The surface this binder covers is mostly β-strand, bordered by loops and short stretches of helix. It belongs to a DUF424 domain-containing protein from Candidatus Woesearchaeota.

Target sequence: MKMIVKTHKTHDGRRVIAVCDSEILGKKFEDKGMQLDLSCSFYKGDEKTDEELLEELKRPGSVNIVGEKSIKFFVERGLIDKNSVIRIKNVPHAQCVLMG

Starting binder, a 66-residue minibinder: QWKRVQFSKEILEIVLRIPGRPHVSPRELDRIIAEIAKESKKSGNKKAAKLLRQFLLEYLAIQQDQ

Computed backbone of the complex, before any changes:
Amino acid sequence: MKMIVKTHKTHDGRRVIAVCDSEILGKKFEDKGMQLDLSCSFYKGDEKTDEELLEELKRPGSVNIVGEKSIKFFVERGLIDKNSVIRIKNVPHAQCVLMG
Amino acid sequence: QWKRVQFSKEILEIVLRIPGRPHVSPRELDRIIAEIAKESKKSGNKKAAKLLRQFLLEYLAIQQDQ
């Protein structure tokens, strides 16, 4: 199981990084009126190693994280707080701003 | 040292309930921004609220380009 990473840039140069588990890419999860849709191109990135992802995270930007492995990567490194992780159909999700 | 601001579960529940993700109405966007401002006043961190608002707007804009 691998992490899929896509770095997006807005027209004003800010960065949004999508990170998800490879095995859930292309799936949709819906519960209680909430949606996690990993079939959209926002999550369609490339496999990245842990070190490659850490390099991407050195610059300011927001991160959008879906999946057990991807969330664990961020929690274990103190990048996100596990108590603010939400679950949709038992799929974990978090969003965070990293300011460098 | 990484400085970070994480969306609370309450804010995530609001964001994930936005119907028709490619098309967020201006009224719905204003409501979401107002809720983010309320959450940030509870924490007393106005800089974090501004950053969360900016990145939410960018996230929604990227999703609408799909």

Every structure and change in binding described here is computed, and none is measured. Each round makes replacements in the reference, the best binder so far. We begin with the starting design, whose placement on the target is too uncertain to assign contacts.

## Round 1: positions 2 and 17

What follows from p.Trp2Phe in the binder's opening loop and p.Arg17Lys in its first helix? The pair is predicted to be tolerated, and the reference stays. Phe2 lies against target Gly100 and Lys17 against target Met34. Both keep their chemical class, which may explain the similar result.

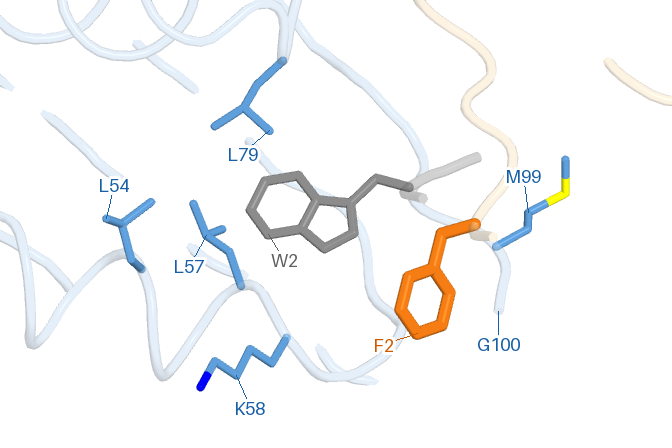
The site of p.Trp2Phe, with the old side chain gray, the new one orange and target residues, including Leu57, Met99 and Gly100, blue. Dashes in these pictures mark polar contacts in a single prediction; the text follows the consensus of the predictions, so the two can differ.

## Round 2: the last residue

Does p.Gln66Leu, making the binder's polar tip hydrophobic, matter? It is predicted to be tolerated, without gain. The placement remains uncertain, and we keep the reference.

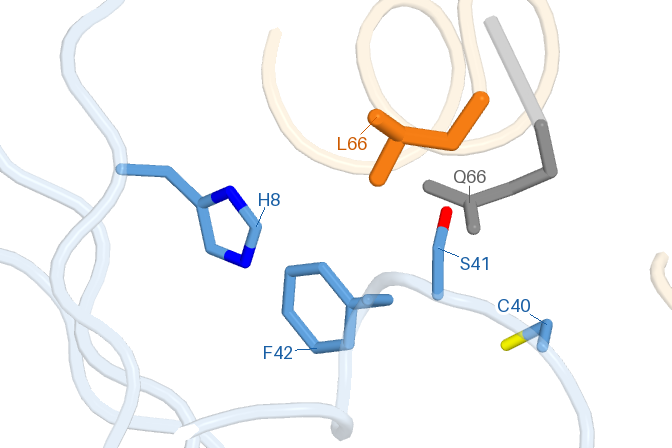
The site of p.Gln66Leu, with target His8, Cys40 and Phe42.

## Round 3: strand and helices

What if p.Lys3Tyr and p.Val5Met in the binder's strand accompany p.Lys9Ile in its first helix and p.Glu58Arg in its third? The prediction is that the set is damaging. With no reliable placement, we cannot single out a cause.

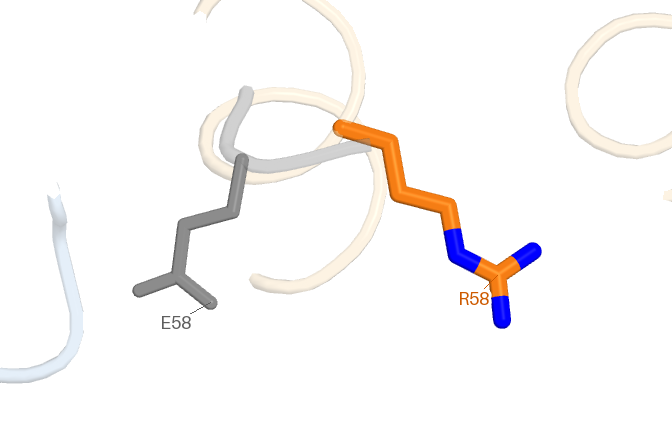
The site of p.Glu58Arg, with the old binder laid onto the new pose and no target residue close enough to draw.

## Round 4: helices and tip

How do p.Lys9Ala, p.Glu13Tyr, p.Ile62Leu and p.Gln66Asn fare, the first two removing charges from the first helix? Together they are predicted to be damaging. No dependable contacts emerge to explain why.

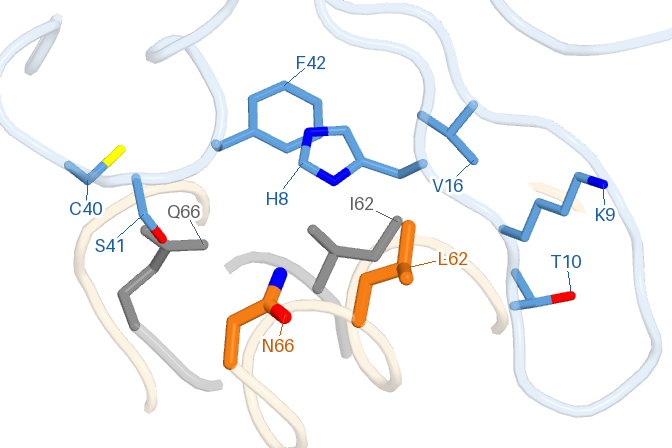
The sites of p.Ile62Leu and p.Gln66Asn, with target His8, Val16 and Phe42.

## Round 5: position 59

What does p.Tyr59His, a smaller ring in the third helix, do? It is predicted to be tolerated, but the binder's position is still unresolved and the reference stands.

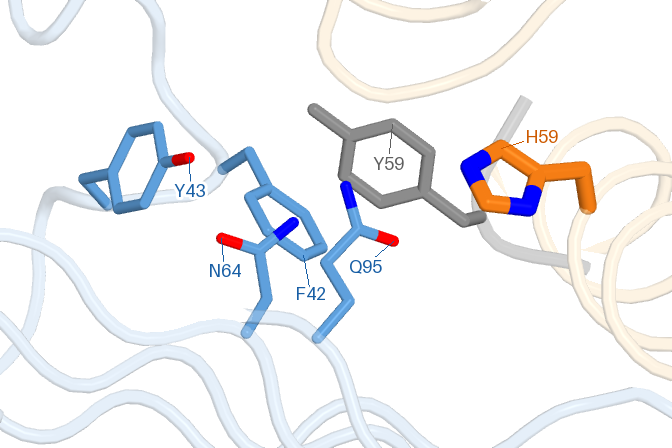
The site of p.Tyr59His, with target Phe42, Tyr43 and Asn64.

## Round 6: both ends

Suppose we combine p.Gln1Asn and p.Gln6Phe near the binder's start with p.Leu51Ile and p.Phe55Met in its third helix? The combination is predicted to be damaging. Its contacts are again too uncertain to give a reason.

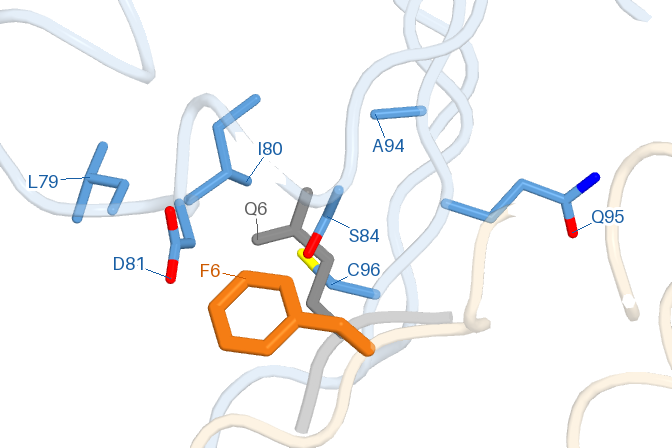
The site of p.Gln6Phe, with target Ile80, Asp81, Ser84 and Cys96.

## Round 7: position 4

What about p.Arg4Ile, which removes a charge from the binder's strand? This is predicted to be tolerated, and is not carried forward. Ile4 meets target Leu79, Cys96 and Leu98, a chemically suitable hydrophobic patch, yet brings no overall gain.

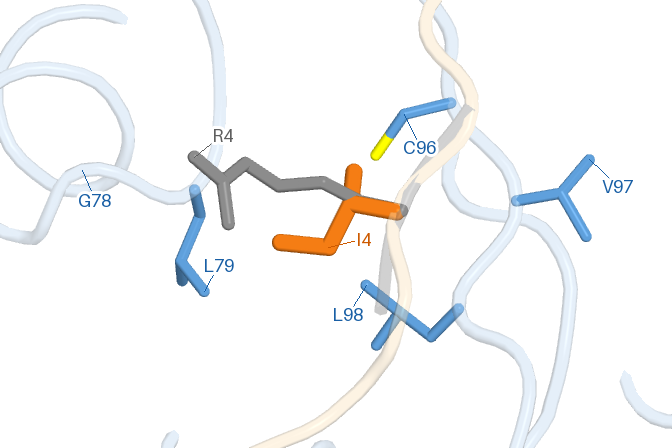
The site of p.Arg4Ile, with target Leu79, Cys96 and Leu98.

## Round 8: position 17

How does the first helix take p.Arg17Leu, trading charge for a hydrocarbon side chain? The replacement is predicted to be damaging. The placement stays uncertain, so contacts offer no explanation.

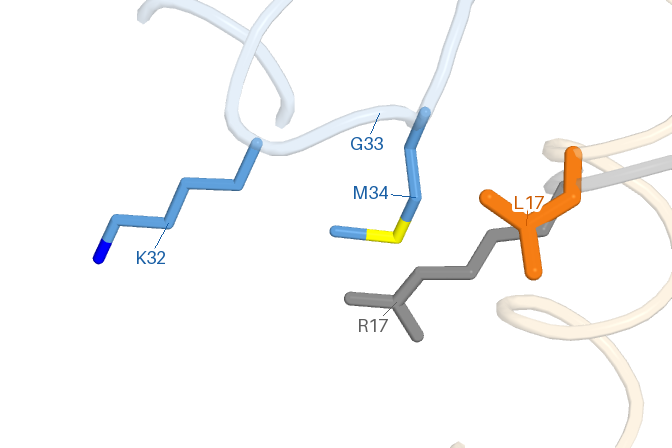
The site of p.Arg17Leu, with target Lys32, Gly33 and Met34.

## Round 9: position 17 again

And the shorter, branched side chain of p.Arg17Val? It too is predicted to be damaging, with placement unresolved. Since lysine is tolerated in round 1, albeit alongside another replacement, this position may prefer a long, positively charged residue.

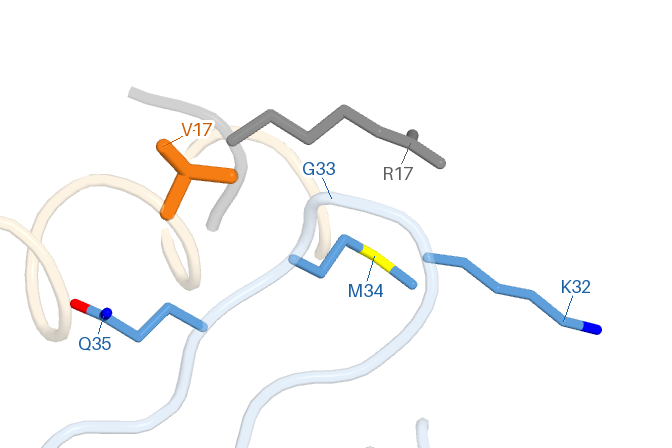
The site of p.Arg17Val, with target Lys32, Met34 and Gln35.

## Round 10: position 63

What comes of p.Gln63Met, near the end of the third helix, where glutamine has no assignable partner? It is predicted to be advantageous and becomes the reference. The binder now has a credible placement, with Met63 against target Cys40 and Phe42. A flexible, nonpolar side chain probably suits these sulfur-containing and aromatic neighbors better than an amide.

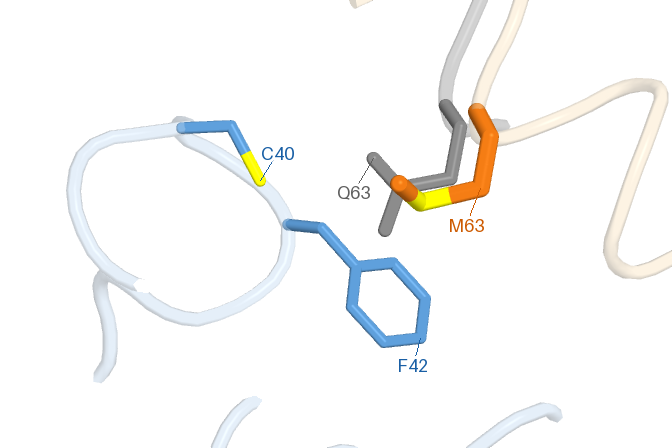
The site of p.Gln63Met, with target Cys40 and Phe42.

## Round 11: position 55

Binder Phe55 rests against target Arg14, Gly61, Ser62 and Val97, so what happens with p.Phe55Gly? Losing the ring is predicted to be tolerated, and the reference is unchanged. Gly55 only grazes target Ser62. Binder Glu58 gains a hydrogen bond to that serine and escapes the like charge of target Asp12, perhaps offsetting the lost contacts.

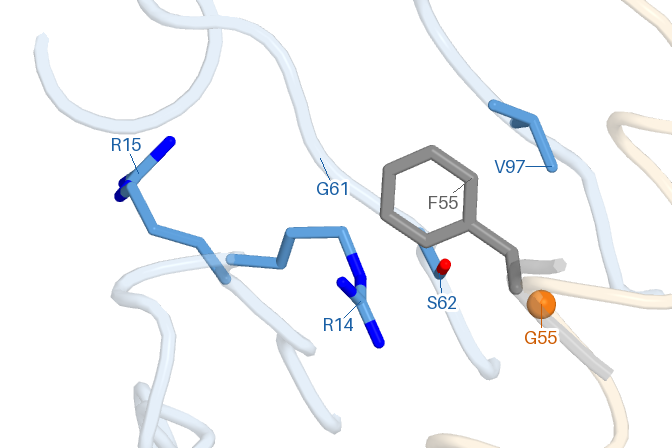
The site of p.Phe55Gly, with target Arg14, Ser62 and Val97.

## Round 12: positions 4, 20, 58 and 59

Binder Arg4 hydrogen-bonds to the backbone of target Gly78 and Leu79, and binder Gly20 skims target Gln35. Binder Glu58 forms a salt bridge with target Arg14 but lies near target Asp12, while binder Tyr59 leans on target Phe42. What do p.Arg4Val, p.Gly20Ala, p.Glu58Asp and p.Tyr59Phe do together?

They are predicted to be advantageous, and all four enter the reference. Val4 fits against target Cys96 and Leu98, while Ala20 and Phe59 keep their predecessors' partners. The shorter Asp58 retains the salt bridge without the close like charge. Relieved repulsion and hydrophobic contact may both help, but no replacement is isolated.

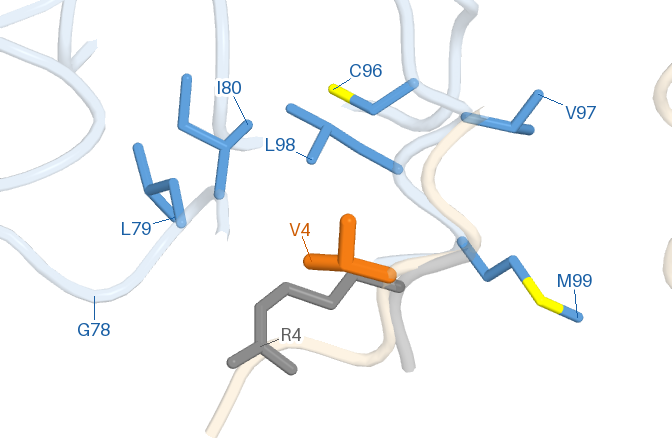
The site of p.Arg4Val, with target Leu79, Cys96 and Leu98.

## Round 13: positions 12 and 20

Binder Leu12 sits among target Ile86, His93 and Gln95, and binder Ala20 brushes target Gln35. How do p.Leu12Gln and p.Ala20Gly fare? The pair is predicted to be damaging. Gln12 keeps target Ile86 and hydrogen-bonds to the backbone of target Ser84, but loses the other two partners, and Gly20 has no lasting contact. One polar bond may not repay the lost nonpolar contact, though the glycine could also contribute.

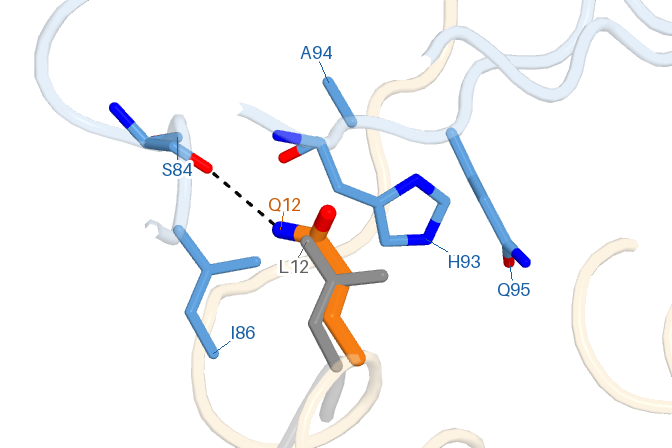
The site of p.Leu12Gln, with target Ser84, Ile86, His93 and Gln95.

## Round 14: position 52

Binder Leu52, in the third helix, makes no lasting contact with the target, so what does p.Leu52Val change? It is predicted to be strongly advantageous and joins the reference. Val52 also stays off the target, but binder Phe7 gains contact with target Cys96 and Val97. The smaller side chain may let the binder settle differently, although the contacts hardly explain so large an effect.

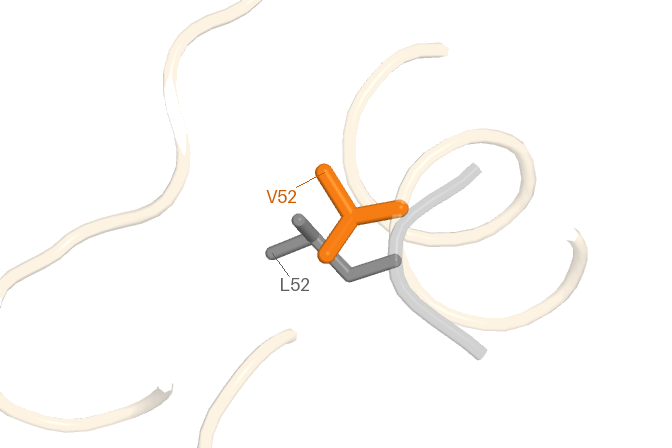
The site of p.Leu52Val, with no target residue close enough to draw.

## Round 15: positions 2 and 18

Binder Trp2 touches target Leu79, Leu98 and Gly100 and hydrogen-bonds to the backbone of target Leu57, while binder Ile18 just reaches target Gln35. What results from p.Trp2Met with p.Ile18Leu? The prediction is advantageous, and both are carried forward. Met2 lies along target Lys58, Arg59, Pro60, Leu98 and Met99, and Leu18 has no lasting partner. Methionine's flexibility may suit this edge, but we cannot divide the credit.

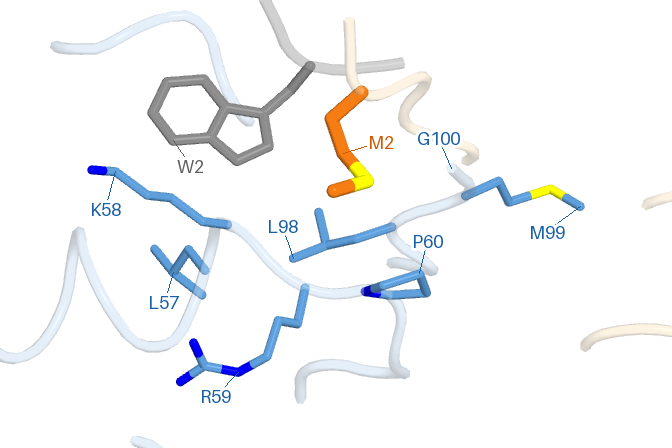
The site of p.Trp2Met, with target Lys58, Arg59, Pro60, Leu98 and Met99.

## Round 16: positions 3 and 51

Binder Lys3 pairs backbone to backbone with target Met99, and binder Leu51 covers target Val97. What of p.Lys3Val and p.Leu51Glu? Jointly they are predicted to be damaging. Val3 keeps the backbone bond and adds side-chain contact, while Glu51 meets target Val97 and Met99. A charge against these nonpolar residues is a plausible cost, though it is not tested alone.

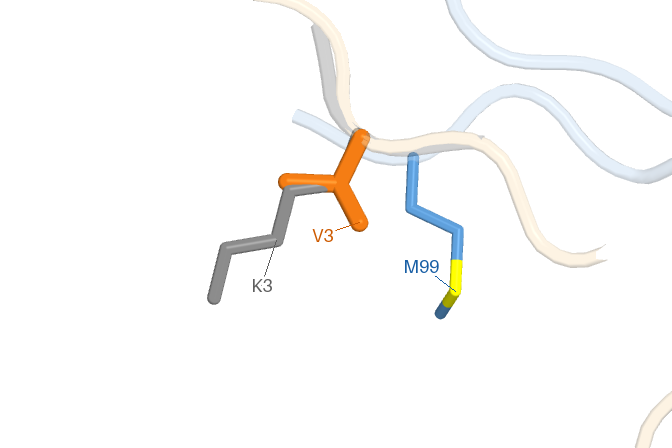
The site of p.Lys3Val, with target Met99.

## Round 17: positions 14 and 15

In the binder's first helix, Ile14 has no lasting target partner and Val15 lightly touches target Gln95. Where do p.Ile14Lys and p.Val15Ile lead? They are predicted to be severely damaging. Their own contacts are unchanged, but binder Lys9, Leu12 and Lys47 lose target Val85, His93 and Met99 respectively, while a few contacts form elsewhere. Added charge or bulk may disturb how the helix sits within the binder.

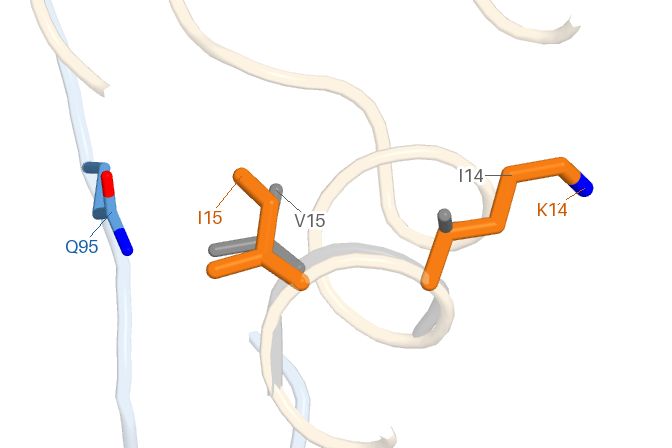
The sites of p.Val15Ile and p.Ile14Lys, with target Gln95.

## What this target asks of a binder

The best design is the reference from round 15, predicted to be far better than the start and confidently placed. It carries p.Trp2Met, p.Arg4Val, p.Ile18Leu, p.Gly20Ala, p.Leu52Val, p.Glu58Asp, p.Tyr59Phe and p.Gln63Met.

Final binder: QMKVVQFSKEILEIVLRLPARPHVSPRELDRIIAEIAKESKKSGNKKAAKLVRQFLLDFLAIMQDQ

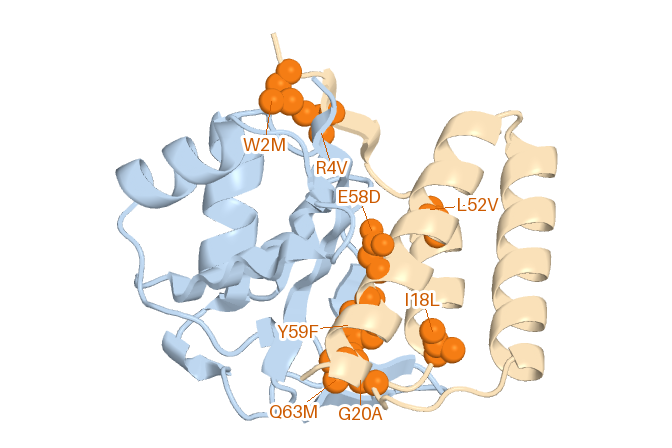
The final complex, with the target pale blue, the binder pale orange and side chains that differ from the start as orange spheres.

The predictions favor strand pairing, with the backbones of binder residues 3, 5 and 7 bonded to target Met99, Val97 and Gln95. Nonpolar binder side chains flank this pairing: flexible Met2 and compact Val4 by target Leu98, and Leu51 over target Val97.

In the binder's first helix, they favor hydrophobic Leu12 and Leu16 against target Ile86 and His93, and a long, basic residue at 17, where arginine bonds to the backbone of target Lys32. In the third helix, they favor a short acid at 58 for target Arg14, and nonpolar Phe59, Ile62 and Met63 around target Phe42 and Cys40. Valine at binder position 52 is favored without touching the target, whereas the ring at 55 appears dispensable where tested.

The predictions argue against leucine or valine at binder position 17. Less firmly, because each comes paired with another replacement, they discourage glutamine at 12, glutamate at 51, and lysine at 14 with isoleucine at 15.